# Side-chain preferences of a nanobody against a Nicotiana SKP1-like protein

The target is a SKP1-like protein from Nicotiana, or possibly one domain of it. Its site combines a strand segment, a helical face of mixed charged and hydrophobic residues, and a short loop leading into another helix.

Target sequence: MAEAASSTTEKKFLTLKSSHGDEFELEESIAIQSVIIKNMVEDGCSSSVIPLSNVDTETLIKIIDYLKMHSSTSSNEEEIENFDKEFVSIGFKTIFKILEAANFLDINNLLEMCAEAVANRIKNKTPEAV

Starting nanobody: QVQLQESGGGLVQPGGSLRLSCIASGRTESLYSMGWFRQVPGKERTFVSGITGILGSEYYVNSVKGRFTISRDRAKNTVYLQMNSLKPEDTAVYYCAAEFYDDDDKYWGQGTQVTVSS

A model of the two together, with the target as the first chain:
């Protein structure tokens, strides 16, 4: 018996598989910020590998970083706010890819943040409306 | 203009080690992330390992996890890939990649050959 569940919650991991076939382990407690993944875990029907056929590797890595930051118990609100500001300072097309992945994974806070960032970028790149 | 220069490739026997280096120049004040990709002839370039810009988190594909270690020297704009326990399937051209804030382009070096032969 190499591994057994214990009464003092041991860390469980899930594997996320990108559209390129790259696999990344992520703690279950971090991954369930996605409502899609949370529902799979609660229903008991999730496999150990969750294929994300519409999320490429580089987008997935950025999403995992977001989830790690927003699940950290050692980070204060200022650290999270500064992370979020820098997170959306990436390329415009990259923000769109993350927005689409957040929508698919039902990560509402990330979706809203990316949508706001897109709106701000459009406002700053176009003349003010009459 | 961004330039990435890889070094440290070579021929090594299975079980051996190599250390790759990549130094970035140009626009380094807005450097966001650096990482390594590899390419086998006739196939697409694939991710190996990377360090994200904000958290500095290290990511590895499962096939190299525990064998490869990525590190970064921010002061020198240099990323390293320590490659241990090398296997013939690690044979590829290794490319350094970089991303910059507010830029959708990914920037590449010229590549360095790694050959692991028995």

Numbering runs sequentially along each chain and follows no antibody scheme. All structures and outcomes here are computed predictions, and none comes from an experiment.

Initially, the binder's framework meets target D22 to F24, T57, E58 and I61. CDR2 surrounds target D65 and extends to F83 and F87, while CDR1 touches target K62 and I90. CDR3 follows the target from E86 to T94 and pairs with its K62 and R121. Each trial modifies, and is compared with, the current lead, at first the starting nanobody.

## The helical face and its neighbouring loop

In trial 1, Y32->W + S57->A + E99->T, the predicted strength of binding shrinks sharply. In the current lead, binder Y32 rests against target K62 and I90, binder S57 hydrogen-bonds to target D65, and binder E99 forms a salt bridge with target K62. The variant cannot be placed reliably on the target, so there are no new contacts to explain the loss.

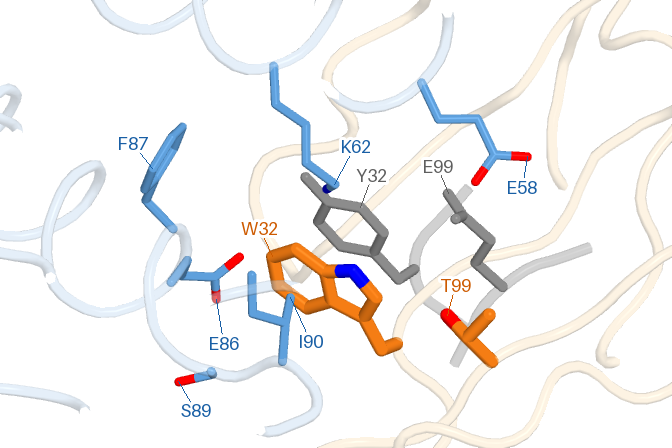
Y32->W and E99->T near target E58, K62 and I90, with old side chains in gray, new ones in orange and target residues in blue. In every panel, a dashed line is a polar contact in that particular model; some don't hold up in repeat predictions, and the text doesn't count them.

With S57->T + Y59->N + D104->Y in trial 2, modelled engagement likely fades. Binder T57 touches target D65 without the serine's hydrogen bond. Binder N59 still bonds to D65 but no longer reaches target F24 or I64. In CDR3, Y104 lies against target F92, giving up the aspartate's hydrogen bonds to the target backbone at F92, K93 and T94. These residues begin a helix, where exposed amides generally suit a carboxylate.

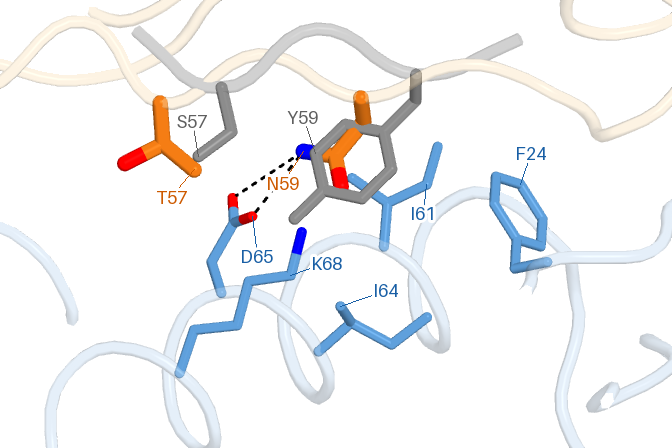
Y59->N and S57->T beside target F24, I61, I64 and D65.

Following Y32->V + I54->W + E99->W in trial 3, predicted affinity decreases greatly. The short binder V32 loses touch with the target, and binder W54 keeps target F83 and E86 but misses F87. Binder W99 hydrogen-bonds to target E58, removing a pairing of like charges but also the bridge to target K62. Any of these losses could contribute.

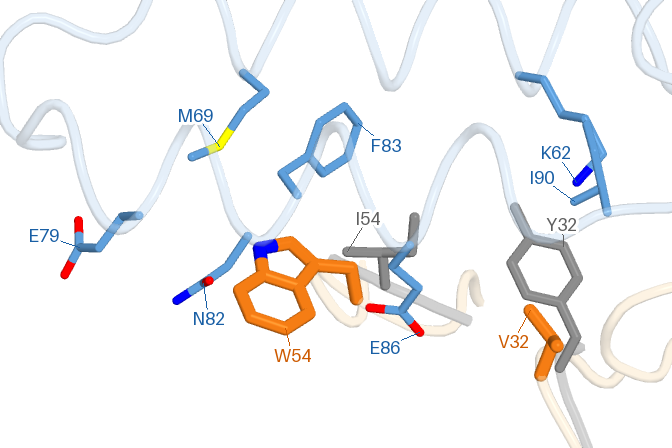
I54->W and Y32->V among target K62, F83, E86 and I90.

With S57->P + Y59->R in place, the binder of trial 4 is expected to bind worse. Proline has no hydroxyl to offer target D65 and only grazes it. Binder R59 gains a salt bridge to D65, but loses the tyrosine's contact with target F24 and approaches the positive target K68, which may offset the attraction.

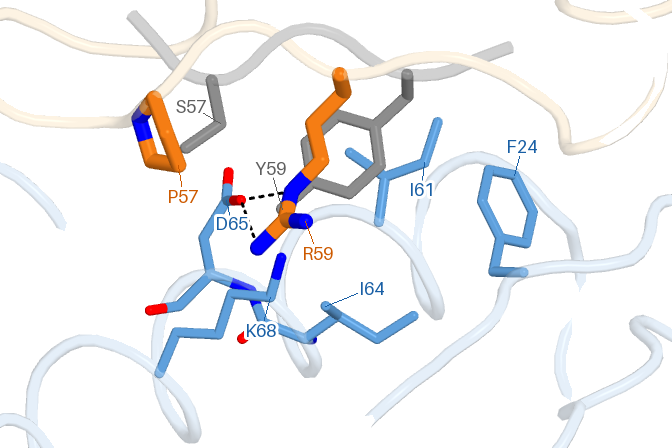
Y59->R and S57->P beside target F24, D65 and K68.

The computed outcome of trial 5, Y101->W + D104->V, is a large loss. Binder W101 exchanges a hydrogen bond to target E86 for broader packing and a backbone bond with target I90. Binder V104 retains only target G91, and its nonpolar side chain cannot bond to the start of the helix. This plausibly costs much, although the two changes are not separated.

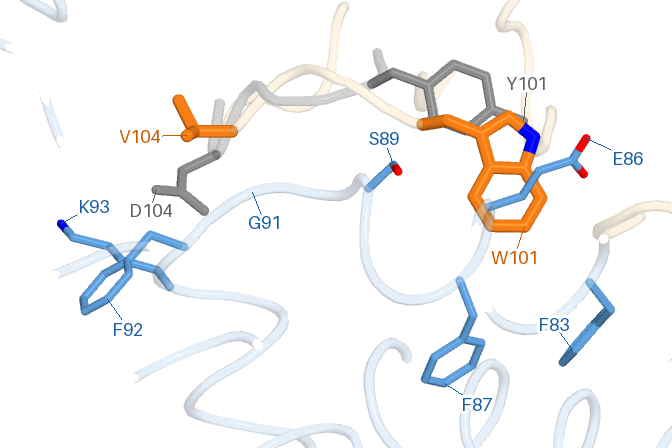
D104->V and Y101->W along target E86, F87, S89, G91, F92 and K93.

Once T52->V + Y59->R + Y101->R is introduced in trial 6, the binder is predicted to hold the target more loosely. Binder V52 resembles threonine in shape but lacks the hydroxyl that bonds to target D65. Binder R59 again pairs with D65 close to target K68, and binder R101 bridges to target E86. The new salt bridges apparently fail to compensate for what is lost, including the contact of binder I54 with target F83 and F87.

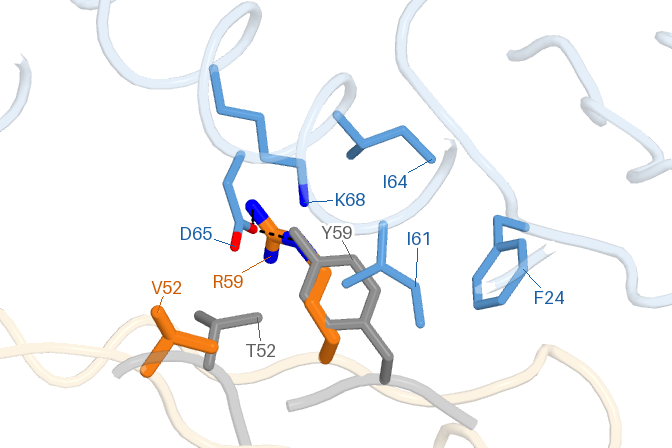
Y59->R and T52->V facing target I61, I64, D65 and K68.

## Around target S89 and the CDR2 surface

For trial 7, Y32->F + I54->Y + D102->Y, the predicted strength of binding grows. Binder F32 keeps target I90 while leaving K62, and binder Y54 covers target N82, F83 and E86. Binder Y102 preserves the backbone bond with target S89, adds a side-chain bond to it, and lies against S89 and R121 in place of the salt bridge to the latter. This broader contact may help, but no change is isolated. All three pass into the new current lead.

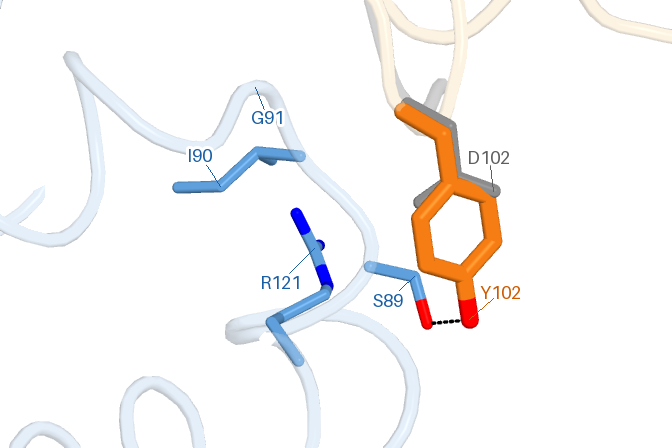
D102->Y beside target S89, I90, G91 and R121.

With F32->W + T52->F in trial 8, modelled engagement likely weakens. Binder W32 reaches target K62 as well as I90. Binder F52 trades the hydrogen bond to target D65 for contact with target I61, while binder L55 and Y59 lose some packing. A ring may be too bulky for this part of CDR2.

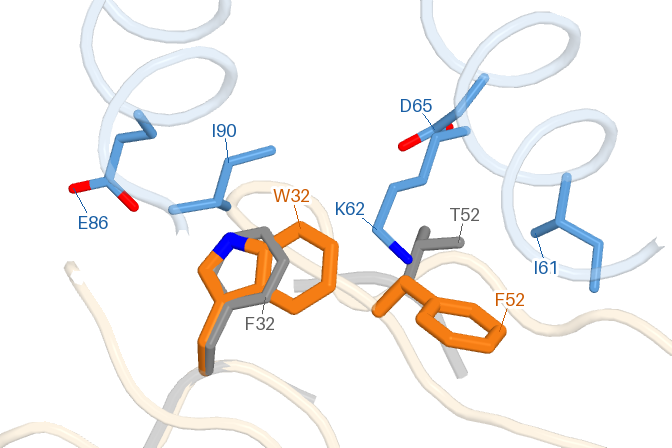
F32->W and T52->F near target I61, K62, D65 and I90.

After E99->D + Y102->T + D104->S in trial 9, predicted affinity decreases. Binder D99 keeps the bridge to target K62 and avoids target E58, which looks harmless. However, binder T102 retains only the backbone bond to target S89, and binder S104 merely brushes target G91. The thinner grip on the loop and the following helix is the likelier cause.

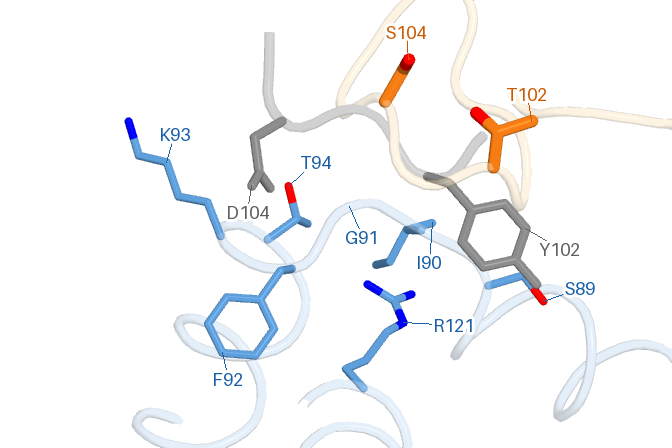
Y102->T and D104->S along target S89 to T94 and R121.

Carrying T52->Y + Y54->I + Y102->T, the binder of trial 10 is expected to bind far worse. Binder Y52, like phenylalanine before it, meets target I61 instead of D65. The restored binder I54 contacts only target E86, and binder T102 again gives up the packing against target S89 and R121. Weakening CDR2 and CDR3 together may account for the size of the drop.

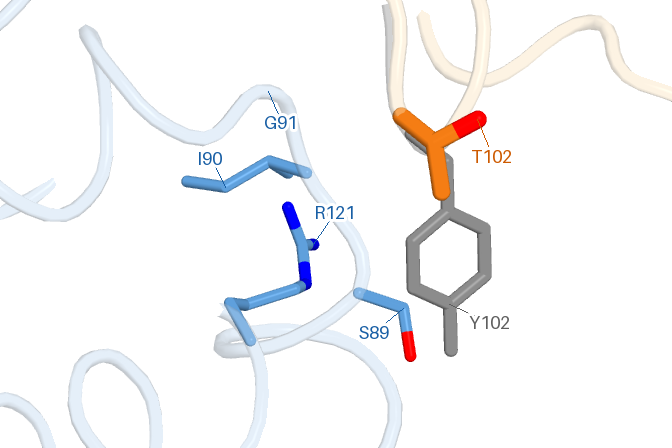
Y102->T beside target S89 and R121.

## Charged side chains and the patch around target F83

The computed outcome of trial 11, S33->D + Y101->R, is an improvement. Binder S33 has no stable partner, whereas D33 forms a salt bridge with target K62. Binder R101 replaces the tyrosine's hydrogen bond to target E86 with a salt bridge. Matching these charges seems to outweigh the loss of contact between target D65 and binder T52 and L55. Both changes join the current lead. Y101->R also appears in the unfavorable trial 6, a reminder that a combination's result cannot be assigned to each member.

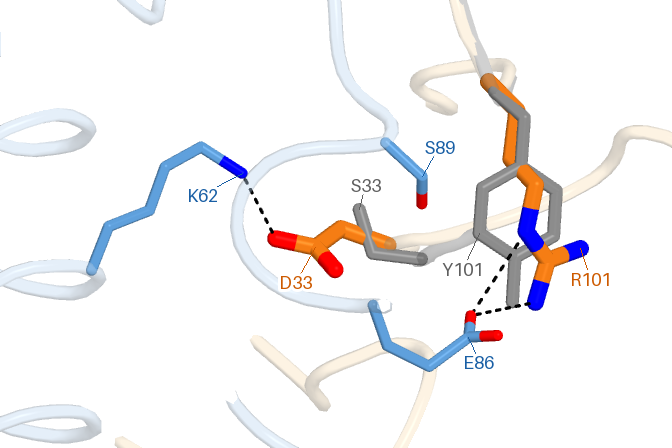
Y101->R and S33->D with target K62, E86 and S89.

Once L55->F + Y59->P is made in trial 12, the modelled binder holds on more loosely. Binder F55 keeps target F83 but shifts from M69 to N82. Binder P59 touches only target I61, losing the tyrosine's contact with target I64 and its hydrogen bonds to D65. Proline may also strain the binder's backbone here.

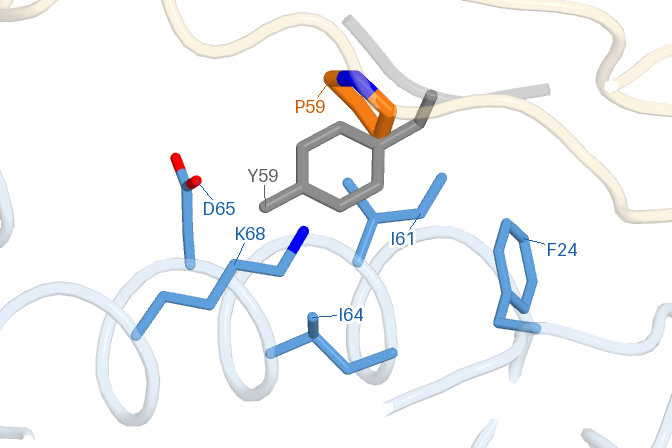
Y59->P opposite target I61, I64 and D65.

For trial 13, Y54->G + L55->I, the predicted strength of binding shrinks. Glycine leaves no side chain to cover target N82, F83 and E86, and binder I55 touches target D65 and F83 but not M69. Binder T52 regains its bond to D65, apparently too little to repay the lost surface.

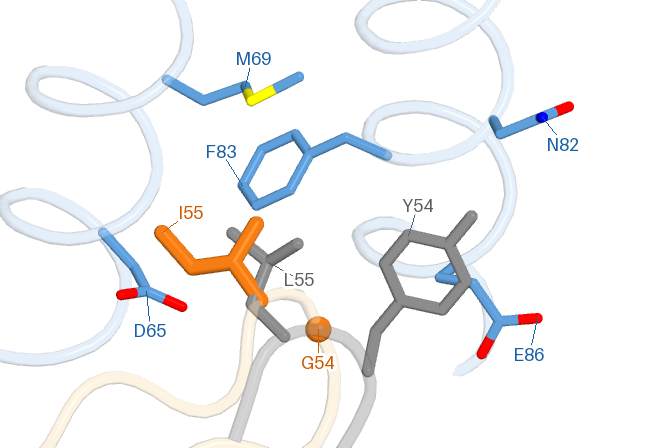
L55->I and Y54->G near target D65, M69, N82, F83 and E86.

With S57->L + E99->G + D104->L in trial 14, modelled engagement likely fades steeply. Binder L57 cannot hydrogen-bond to target D65, binder G99 abandons target K62, and binder L104 only skims target G91. Polar anchors vanish from separate parts of the site together, so their individual costs remain unknown.

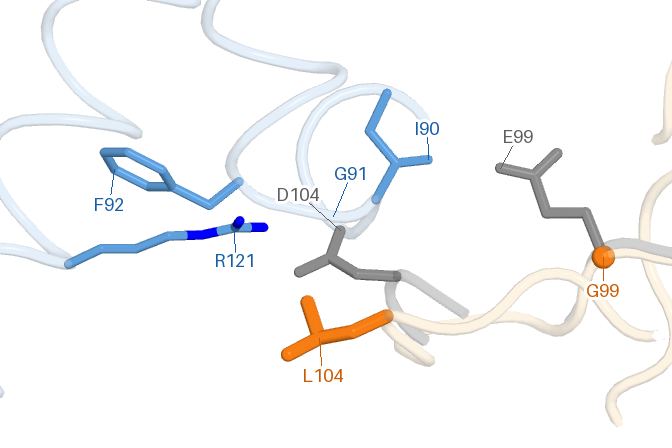
D104->L and E99->G, with the old binder laid onto the new pose, near target I90, G91, F92 and R121.

Following G53->L + Y54->L in trial 15, predicted affinity increases. Binder position 53 makes no lasting target contact before or after, so contacts do not explain any part it plays. Binder L54 leaves target N82 and reaches F87 alongside F83 and E86, plausibly a good fit for a flexible hydrophobic side chain. Binder T52 and L55 also recover their contacts with target D65. Both changes are kept.

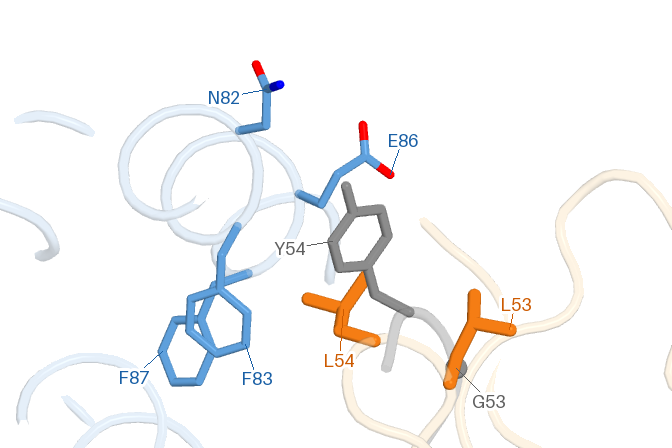
Y54->L and G53->L beside target N82, F83, E86 and F87.

## The interface as a whole

The best design is that of trial 15, which differs from the start by Y32->F + S33->D + G53->L + I54->L + Y101->R + D102->Y. It is predicted to bind far better than the starting nanobody, and its interface is modelled with confidence.

Final sequence: QVQLQESGGGLVQPGGSLRLSCIASGRTESLFDMGWFRQVPGKERTFVSGITLLLGSEYYVNSVKGRFTISRDRAKNTVYLQMNSLKPEDTAVYYCAAEFRYDDDKYWGQGTQVTVSS

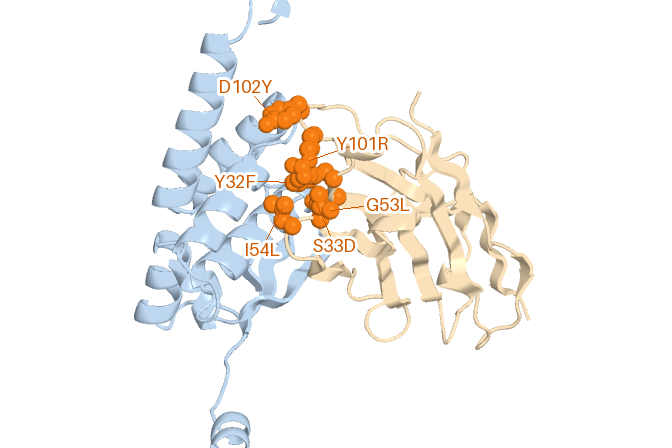
The final complex, with the target in pale blue, the binder in pale orange and side chains that differ from the start as orange spheres.

Because every trial combines changes, the preferences at single positions are inferences. Around target D65, the predictions favor small hydroxyl side chains at binder 52 and 57, and a tyrosine at 59 that also covers target F24, I61 and I64. They favor leucines at binder 54 and 55 for the patch around target F83, and aromatic rings at binder 32, against target I90, and 102, against target S89 and R121. The framework contacts of binder F37, F47, V61 and N62 remain untested, as does the bridge from binder K106 to target E58.

The preferred charges are acids at binder 33 and 99 for target K62, arginine at binder 101 for target E86, and aspartate at binder 104 for the target backbone from F92 to T94. The predictions argue against replacing that aspartate, placing rings at binder 52, removing the side chain at 54, or giving up the binder's S57 or Y59, even for a salt bridge to target D65.